Q: The target is a DHHA1 domain-containing protein from Candidatus Saccharibacteria: MWRLVALLETYPDGKLTARLRGNLPIADTVAGYFGGGGHPYAAGFRVYESYDEIVRELVTATDQALQEAEQG

The starting nanobody, numbered sequentially like the target, is: QVQLVESGGGLVQAGGSLRLSCAASGSISGILNMGWYRQAPGKQREVVATSTRDGTILYADSVKGRFTISRDNDKNTVDLQMNNLKPEDTADYYCRALKLVSDDIYRAYWGQGTQVTVSS

Predicted starting complex, target first:
């Protein structure tokens, strides 16, 4: 399984936190788009932005990271 | 705390080109990402292109090969060169900056938008 999983938590003050884990070494790359980081297989980020905006951008960032890893 | 000023929108025929520009001012230290989103009438806002400070670039699939994002580190600007425009590119285009505001937490700041209309 080479998927990336994201656990998103939202807070009343508008904060969103994300924990990313996967079977491919892209988690830190994806987290980096949002100012976060970690290990290639486990990373995270924290932002003040709406859940809907983050989900859409996260899908796009993950898809691109998967494509780049395949090309590499 | 961050002001984003957009320019370059307008009316263009299909197949044409436009260049959007966005300048950040104010409390600009700690800006990680700058980029462009768009919202067409009746649709949800979507990412078009973003660039990190170190040059990592994200494009939506629908614009790859036609749009080019560029960032000027000295001027704190991000530009979007839009070539081979299509009627489906018609939308309000918004500049967004993602800036460090506390500890390791980032906040999104948005411009007021600039309208792009592509006529057939």
């Amino acid at each position: 399984m080479w998927r990336l999983v994201a656990l998103l938590e939202t807070y009343p003050d508008g904060k969103l936190t994300a924990r990313l884990r996967g079977n491919l070494p892209i988690a830190d790359t994806v987290a980096g788009y949002f100012g976060g980081g970690g290990h290639p297989y486990a990373a995270g980020f924290r932002v003040y932005e709406s859940y809907d905006e983050i989900v859409r951008e996260l899908v796009t960032a993950t898809d691109q990271a998967l494509q780049e890893a395949e090309q590499g | 705390q961050v002001q984003l000023v957009e320019s370059g929108g307008g009316l263009v025929q299909a197949g044409g080109s436009l260049r959007l520009s966005c300048a950040a001012s104010g409390s600009i230290s700690g800006i990680l990402n700058m980029g462009w989103y768009r919202q067409a009438p009746g649709k949800q806002r979507e990412v078009v292109a973003t660039s990190t400070r170190d040059g990592t670039i994200l494009y939506a699939d629908s614009v790859k090969g036609r749009f080019t994002i560029s960032r000027d580190n000295d001027k704190n600007t991000v530009d979007l060169q839009m070539n081979n425009l299509k009627p489906e590119d018609t939308a309000d285009y918004y500049c967004r900056a993602l800036k460090l505001v506390s500890d390791d937490i980032y906040r999104a700041y948005w411009g007021q938008g600039t309208q792009v209309t592509v006529s057939s």

A: All structures and outcomes here are computed predictions, not laboratory measurements.

Q: The binder's Asn33, in CDR1, hydrogen-bonds to the backbone of target Tyr33. Does N33T strengthen or weaken the complex?

A: It is predicted to do neither, so the starting design remains the reference. Threonine only grazes target Tyr33, suggesting the bond is dispensable here.

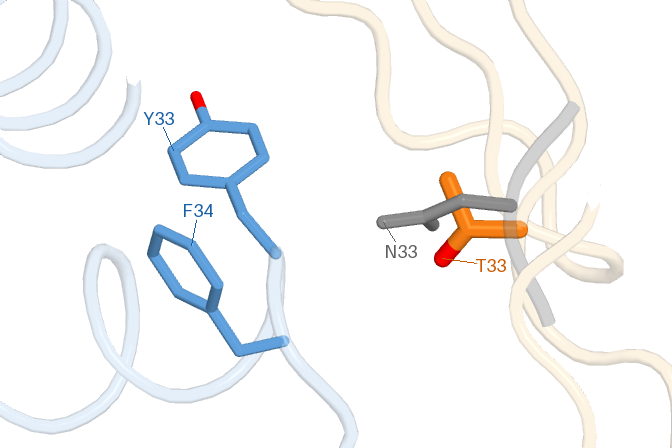
N33T near target Tyr33 and Phe34, with the old side chain gray, the new orange and target residues blue. Here and below, any dashes link polar atoms that lie close in one sampled model; the text follows the consensus of the predictions, so the two can differ.

Q: Ile57 in CDR2 hydrogen-bonds through its backbone to target Gln64, and Asp104 in CDR3 salt-bridges target Arg46. In which direction does I57T+D104G push binding?

A: Upward, in the prediction, making this the reference. Thr57 keeps the backbone bond. Gly104 loses the bridge, but binder Asp103's backbone now bonds to target Arg46. Glycine may let the loop adjust, though neither mutation is isolated.

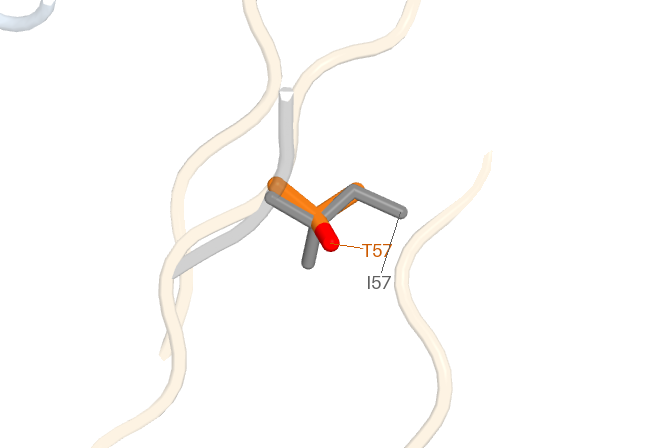
I57T, with no target residue close enough to draw.

Q: Arg53 in CDR2 makes no consistent target contact. What is the expected outcome of R53F?

A: Probably unchanged binding, and the reference stays. Phenylalanine finds no partner either, which likely explains it.

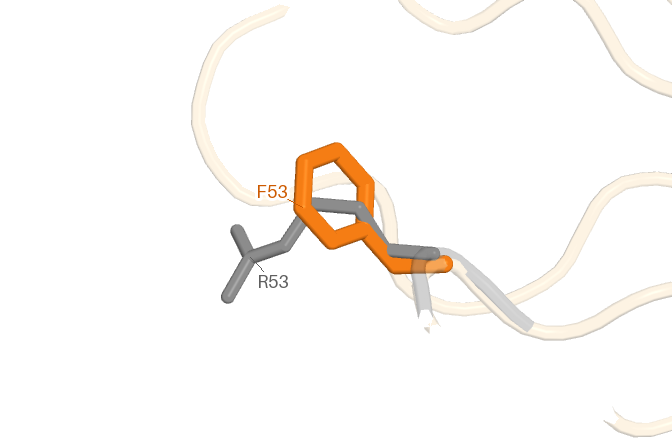
R53F, with no target residue in drawing range.

Q: Leu58 in CDR2 rests against target Tyr33, Thr60, Ala61 and Gln64. Tyr106 in CDR3 covers target Gly35 and pairs backbones with Arg46 and Tyr48. Is L58V+Y106E harmful or helpful?

A: Very harmful, the prediction suggests, so it is dropped. No reliable bound arrangement emerges. Shortening the leucine and replacing a ring with a charge could each undermine packing.

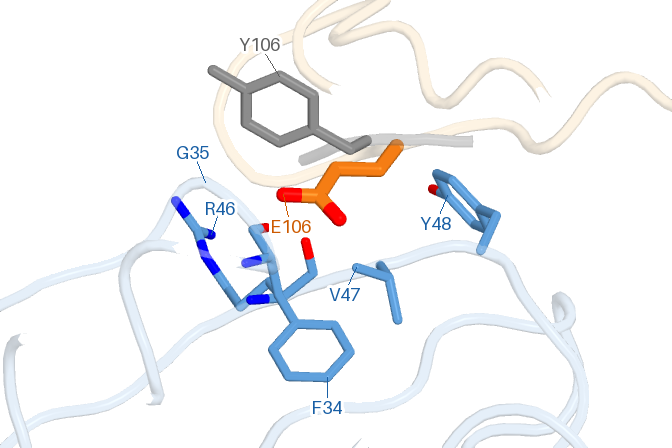
Y106E laid onto the earlier pose, near target Phe34, Gly35, Arg46, Val47 and Tyr48.

Q: Binder Asn33 still bonds to target Tyr33's backbone. On the present reference, is N33T expected to keep, gain or lose binding?

A: Likely to gain binding, and it is carried forward. Thr33 again only grazes target Tyr33. Binder Tyr37 gains packing against target Glu57, while binder Leu32 loses its packing and Ala108 its backbone bond. These contacts don't explain the gain, but background evidently matters.

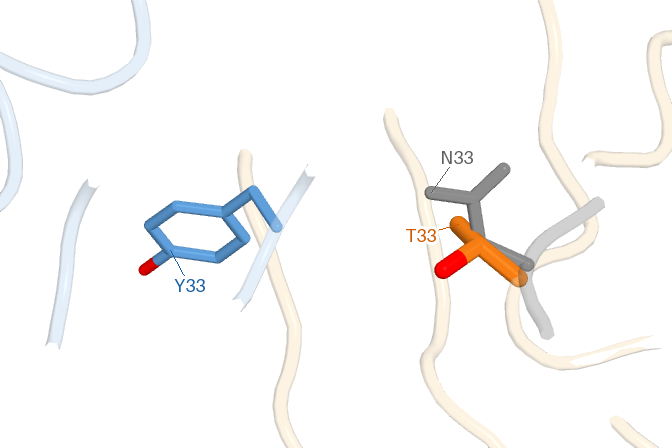
N33T beside target Tyr33.

Q: In CDR1, Ile28 has no lasting contact, and Leu32 brushes target Gly32, Phe34 and Gly35. Does I28T+L32Q strengthen or weaken the complex?

A: It strengthens the modelled complex and becomes the reference. Thr28 stays unengaged and Gln32 skims target Gly35, but binder Thr33, Thr52 and Thr57 all gain contacts with target Tyr33. Binder Asp61 no longer crowds the like-charged target Asp63, though hydrogen bonds to target Arg56 and Gln67 disappear. The benefit may be indirect, through better seating.

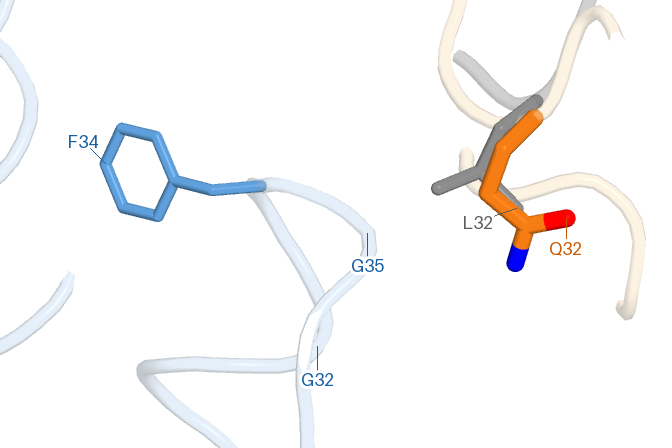
L32Q near target Gly32, Phe34 and Gly35.

Q: Binder Thr57's backbone bonds to target Tyr33 and Gln64, while binder Tyr106 still lies on target Gly35 and pairs with the Arg46–Tyr48 strand. Which way does T57V+Y106W push binding?

A: Sharply downward, as computed, and the reference stands. The mutant cannot be placed with confidence. Tryptophan may be too bulky, or the threonine hydroxyl may matter.

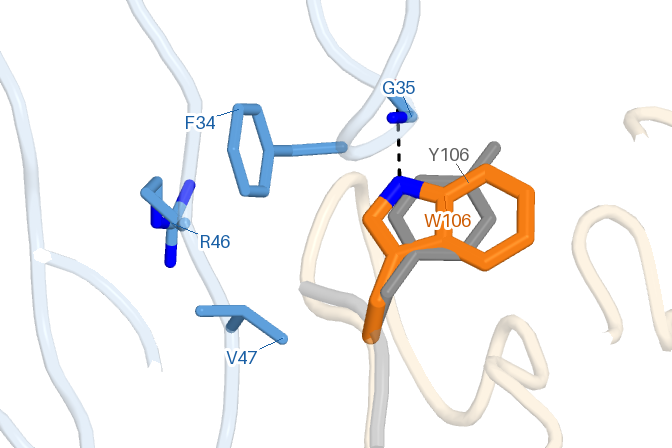
Y106W near target Phe34, Gly35, Arg46 and Val47.

Q: Thr52 in CDR2 touches target Tyr33, and Ile105 in CDR3 lies across target Arg46, Val47 and Tyr48. What is expected of T52I+I105E?

A: Diminished binding is predicted, so neither is kept. Ile52 retains its contact. Glu105 salt-bridges target Lys15 and hydrogen-bonds to Tyr48, but leaves Val47. The new bonds look favorable, so the cause is unclear.

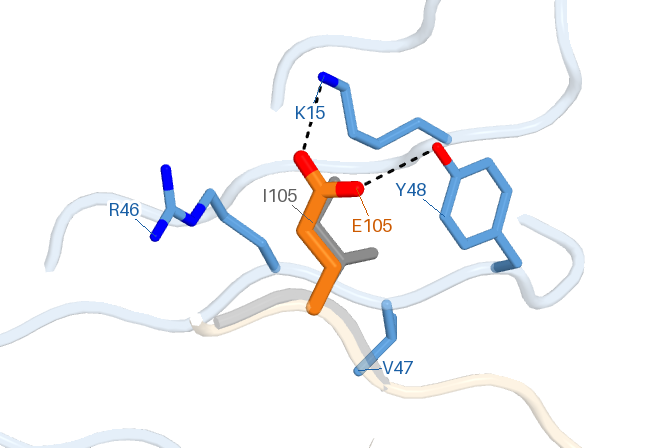
I105E near target Lys15, Arg46, Val47 and Tyr48.

Q: In CDR3, Arg96 salt-bridges target Glu57, and Gly104 hardly reaches target Arg46. Is R96N+G104Y harmful or helpful?

A: Harmful in the model, and it is set aside. The binder docks differently, with Asn96 unengaged and Tyr104 meeting target Ala6's backbone and Thr62. Either the lost bridge or the added bulk could prompt that shift.

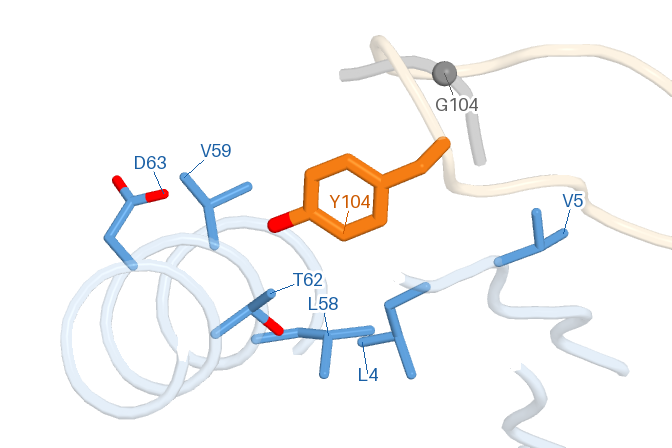
G104Y, with the old binder laid onto the new pose, near target Leu4, Val5, Leu58, Val59, Thr62 and Asp63.

Q: Binder Ile105 still spans target Arg46 to Tyr48. Should the I105D mutant keep, gain or lose binding?

A: It is expected to gain binding and becomes the reference. Asp105 bridges both target Lys15 and Arg46 while staying against Tyr48. A short acid seems well matched to this basic patch.

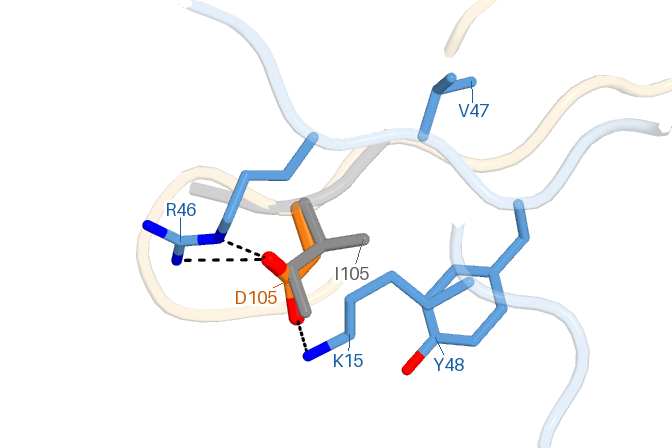
I105D near target Lys15, Arg46, Val47 and Tyr48.

Q: Binder Arg96 pairs with target Glu57. Does R96Y strengthen or weaken the complex?

A: It greatly weakens the predicted complex, so arginine stays. Tyr96 touches and hydrogen-bonds to target Glu49, but the bridge goes, as do the binder's hydrogen bonds to target Tyr33. A neutral ring probably cannot replace a positive charge among these acids.

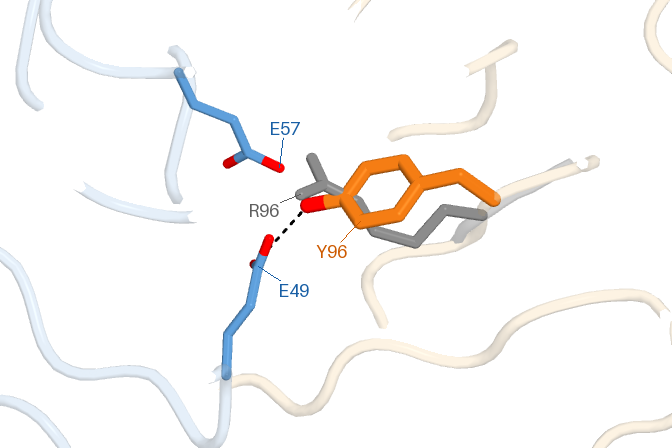
R96Y near target Glu49 and Glu57.

Q: Binder Thr52 and Leu58 both contact target Tyr33, with the leucine also against the target helix at Thr60, Ala61 and Gln64. In which direction does T52L+L58I push binding?

A: Steeply downward, by prediction, leaving the reference unchanged. Leu52 merely brushes target Gly32, and Ile58 keeps only target Tyr33. Lost helix packing is a plausible cause, though both mutations may contribute.

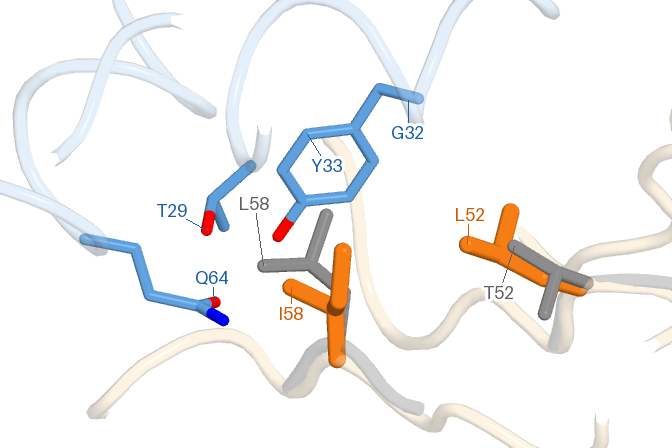
T52L+L58I, with the old binder laid onto the new pose, near target Thr29, Gly32, Tyr33 and Gln64.

Q: In CDR3, Asp103's backbone bonds to target Arg46, and Asp105 bridges target Lys15 and Arg46. Is D103P+D105E harmful or helpful?

A: Harmful, going by the prediction, so both aspartates remain. Pro103 loses the backbone bond, and Glu105 hydrogen-bonds to target Tyr48 but bridges only Lys15. Proline may constrain the loop, and glutamate may be too long to pair with both charges.

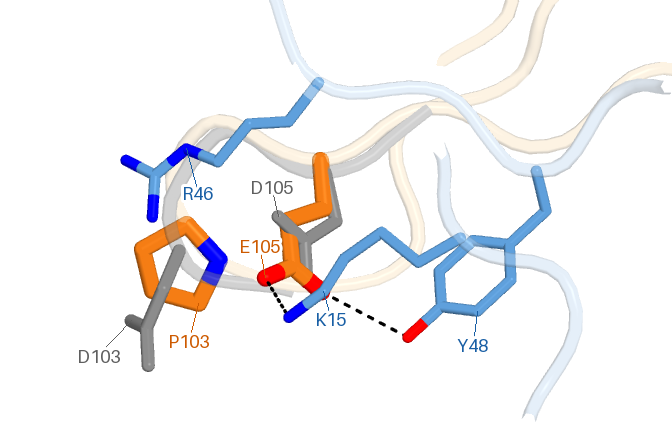
D103P+D105E near target Lys15, Arg46 and Tyr48.

Q: In CDR2, Arg53 still lacks a partner, and Thr56 leans on target Tyr33. What is the expected outcome of R53F+T56D?

A: Probably improved binding, giving a new reference. Phe53 stays unengaged and Asp56 scarcely meets target Tyr33, so the contacts offer no explanation. R53F alone was neutral, but on another background, so T56D cannot take sole credit.

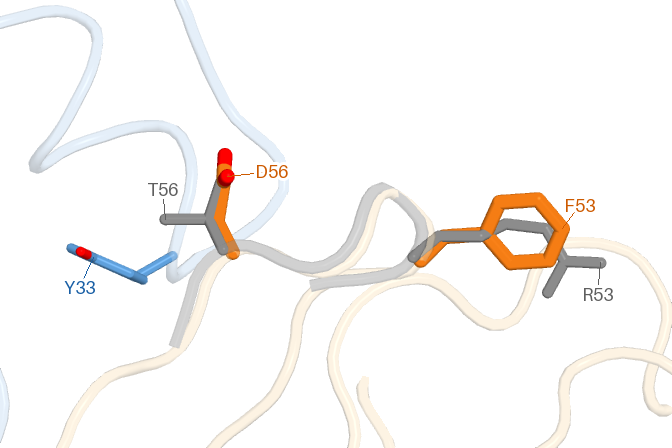
R53F+T56D with target Tyr33.

Q: Binder Arg96 retains its bridge to target Glu57. Is R96Y now expected to keep, gain or lose binding?

A: Likely to lose a great deal, and it is discarded. Tyrosine again trades the bridge for contact with target Glu49, reinforcing the inference that the charge matters.

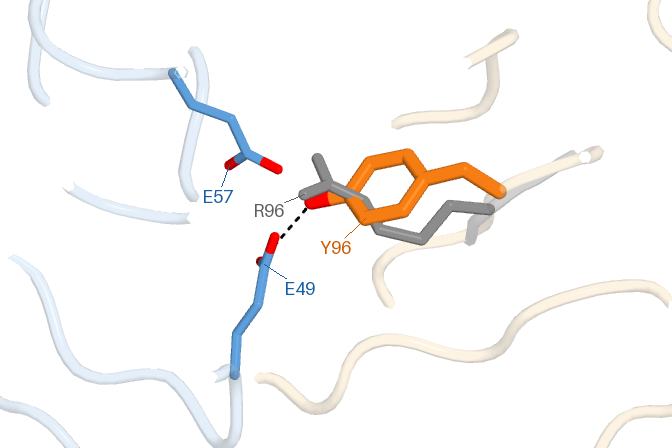
R96Y beside target Glu49 and Glu57.

Q: Binder Tyr106 covers target Gly35, hydrogen-bonds to its backbone and pairs with the Arg46–Tyr48 strand. Does Y106R strengthen or weaken the complex?

A: It weakens the computed complex, so tyrosine stays. Arg106 preserves those contacts and adds target Val47, while binder Thr57 loses its bond to target Tyr33. The ring may fit better, though the contacts don't settle it.

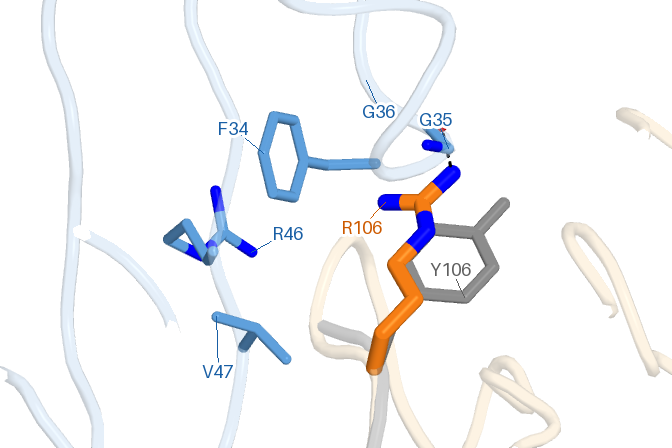
Y106R near target Phe34, Gly35, Gly36, Arg46 and Val47.

Q: Binder Leu58 sits among target Tyr33, Thr60, Ala61 and Gln64. Which way does L58I alone push binding?

A: Far downward, in the prediction, so leucine is retained. Ile58 loses target Thr60, and binder Val47 leaves target Glu57, although binder Arg96 gains a bridge to target Glu49. Branching nearer the backbone probably spoils the fit against the helix.

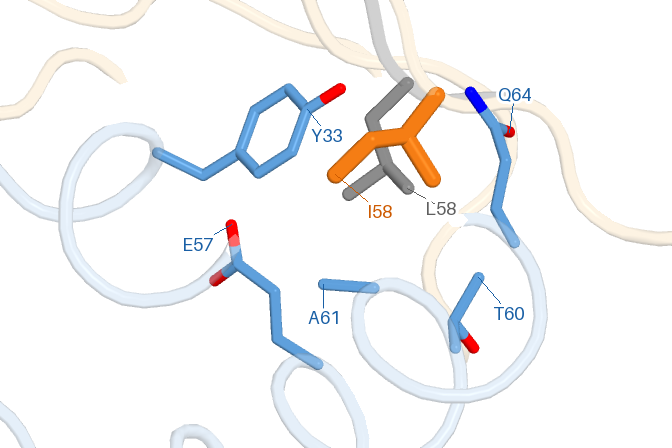
L58I near target Tyr33, Glu57, Thr60, Ala61 and Gln64.

Q: Which design comes out best?

A: The one carrying I28T+L32Q+N33T+R53F+T56D+I57T+D104G+I105D, which has a confidently modelled interface and is predicted to be far better than the start: QVQLVESGGGLVQAGGSLRLSCAASGSTSGIQTMGWYRQAPGKQREVVATSTFDGDTLYADSVKGRFTISRDNDKNTVDLQMNNLKPEDTADYYCRALKLVSDGDYRAYWGQGTQVTVSS

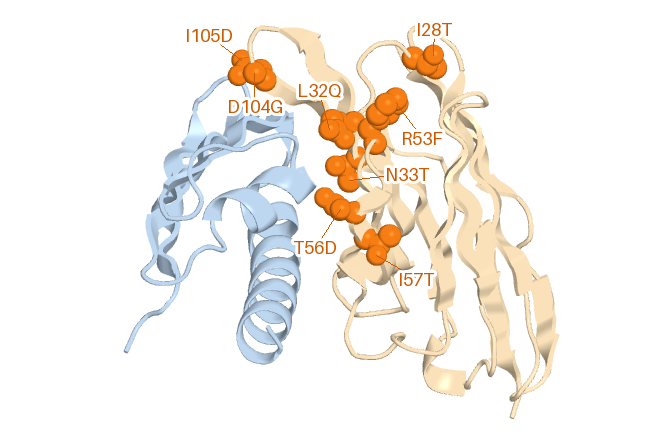
The final complex, with the target pale blue, the binder pale orange and side chains differing from the start as orange spheres.

Q: What does this target want from a binder?

A: The predictions favor a CDR3 that pairs backbones with the target's Arg46–Tyr48 strand through Tyr106 and Ala108, with the tyrosine against target Gly35. They favor a short acid at binder position 105 for target Lys15 and Arg46, positive Arg96 for target Glu57, and Leu58's particular shape between target Tyr33 and the neighboring helix. The binder's small Thr33, Thr52 and Thr57 surround target Tyr33, while framework Tyr37, Arg45 and Val47 meet that helix.

They disfavor isoleucine at binder position 58, tyrosine at 96 and arginine at 106. Binder Val58, Asn96, Pro103, Glu105, Glu106, Trp106, Val57 and larger hydrophobic residues at 52 also merit caution, though each appears only in double mutants.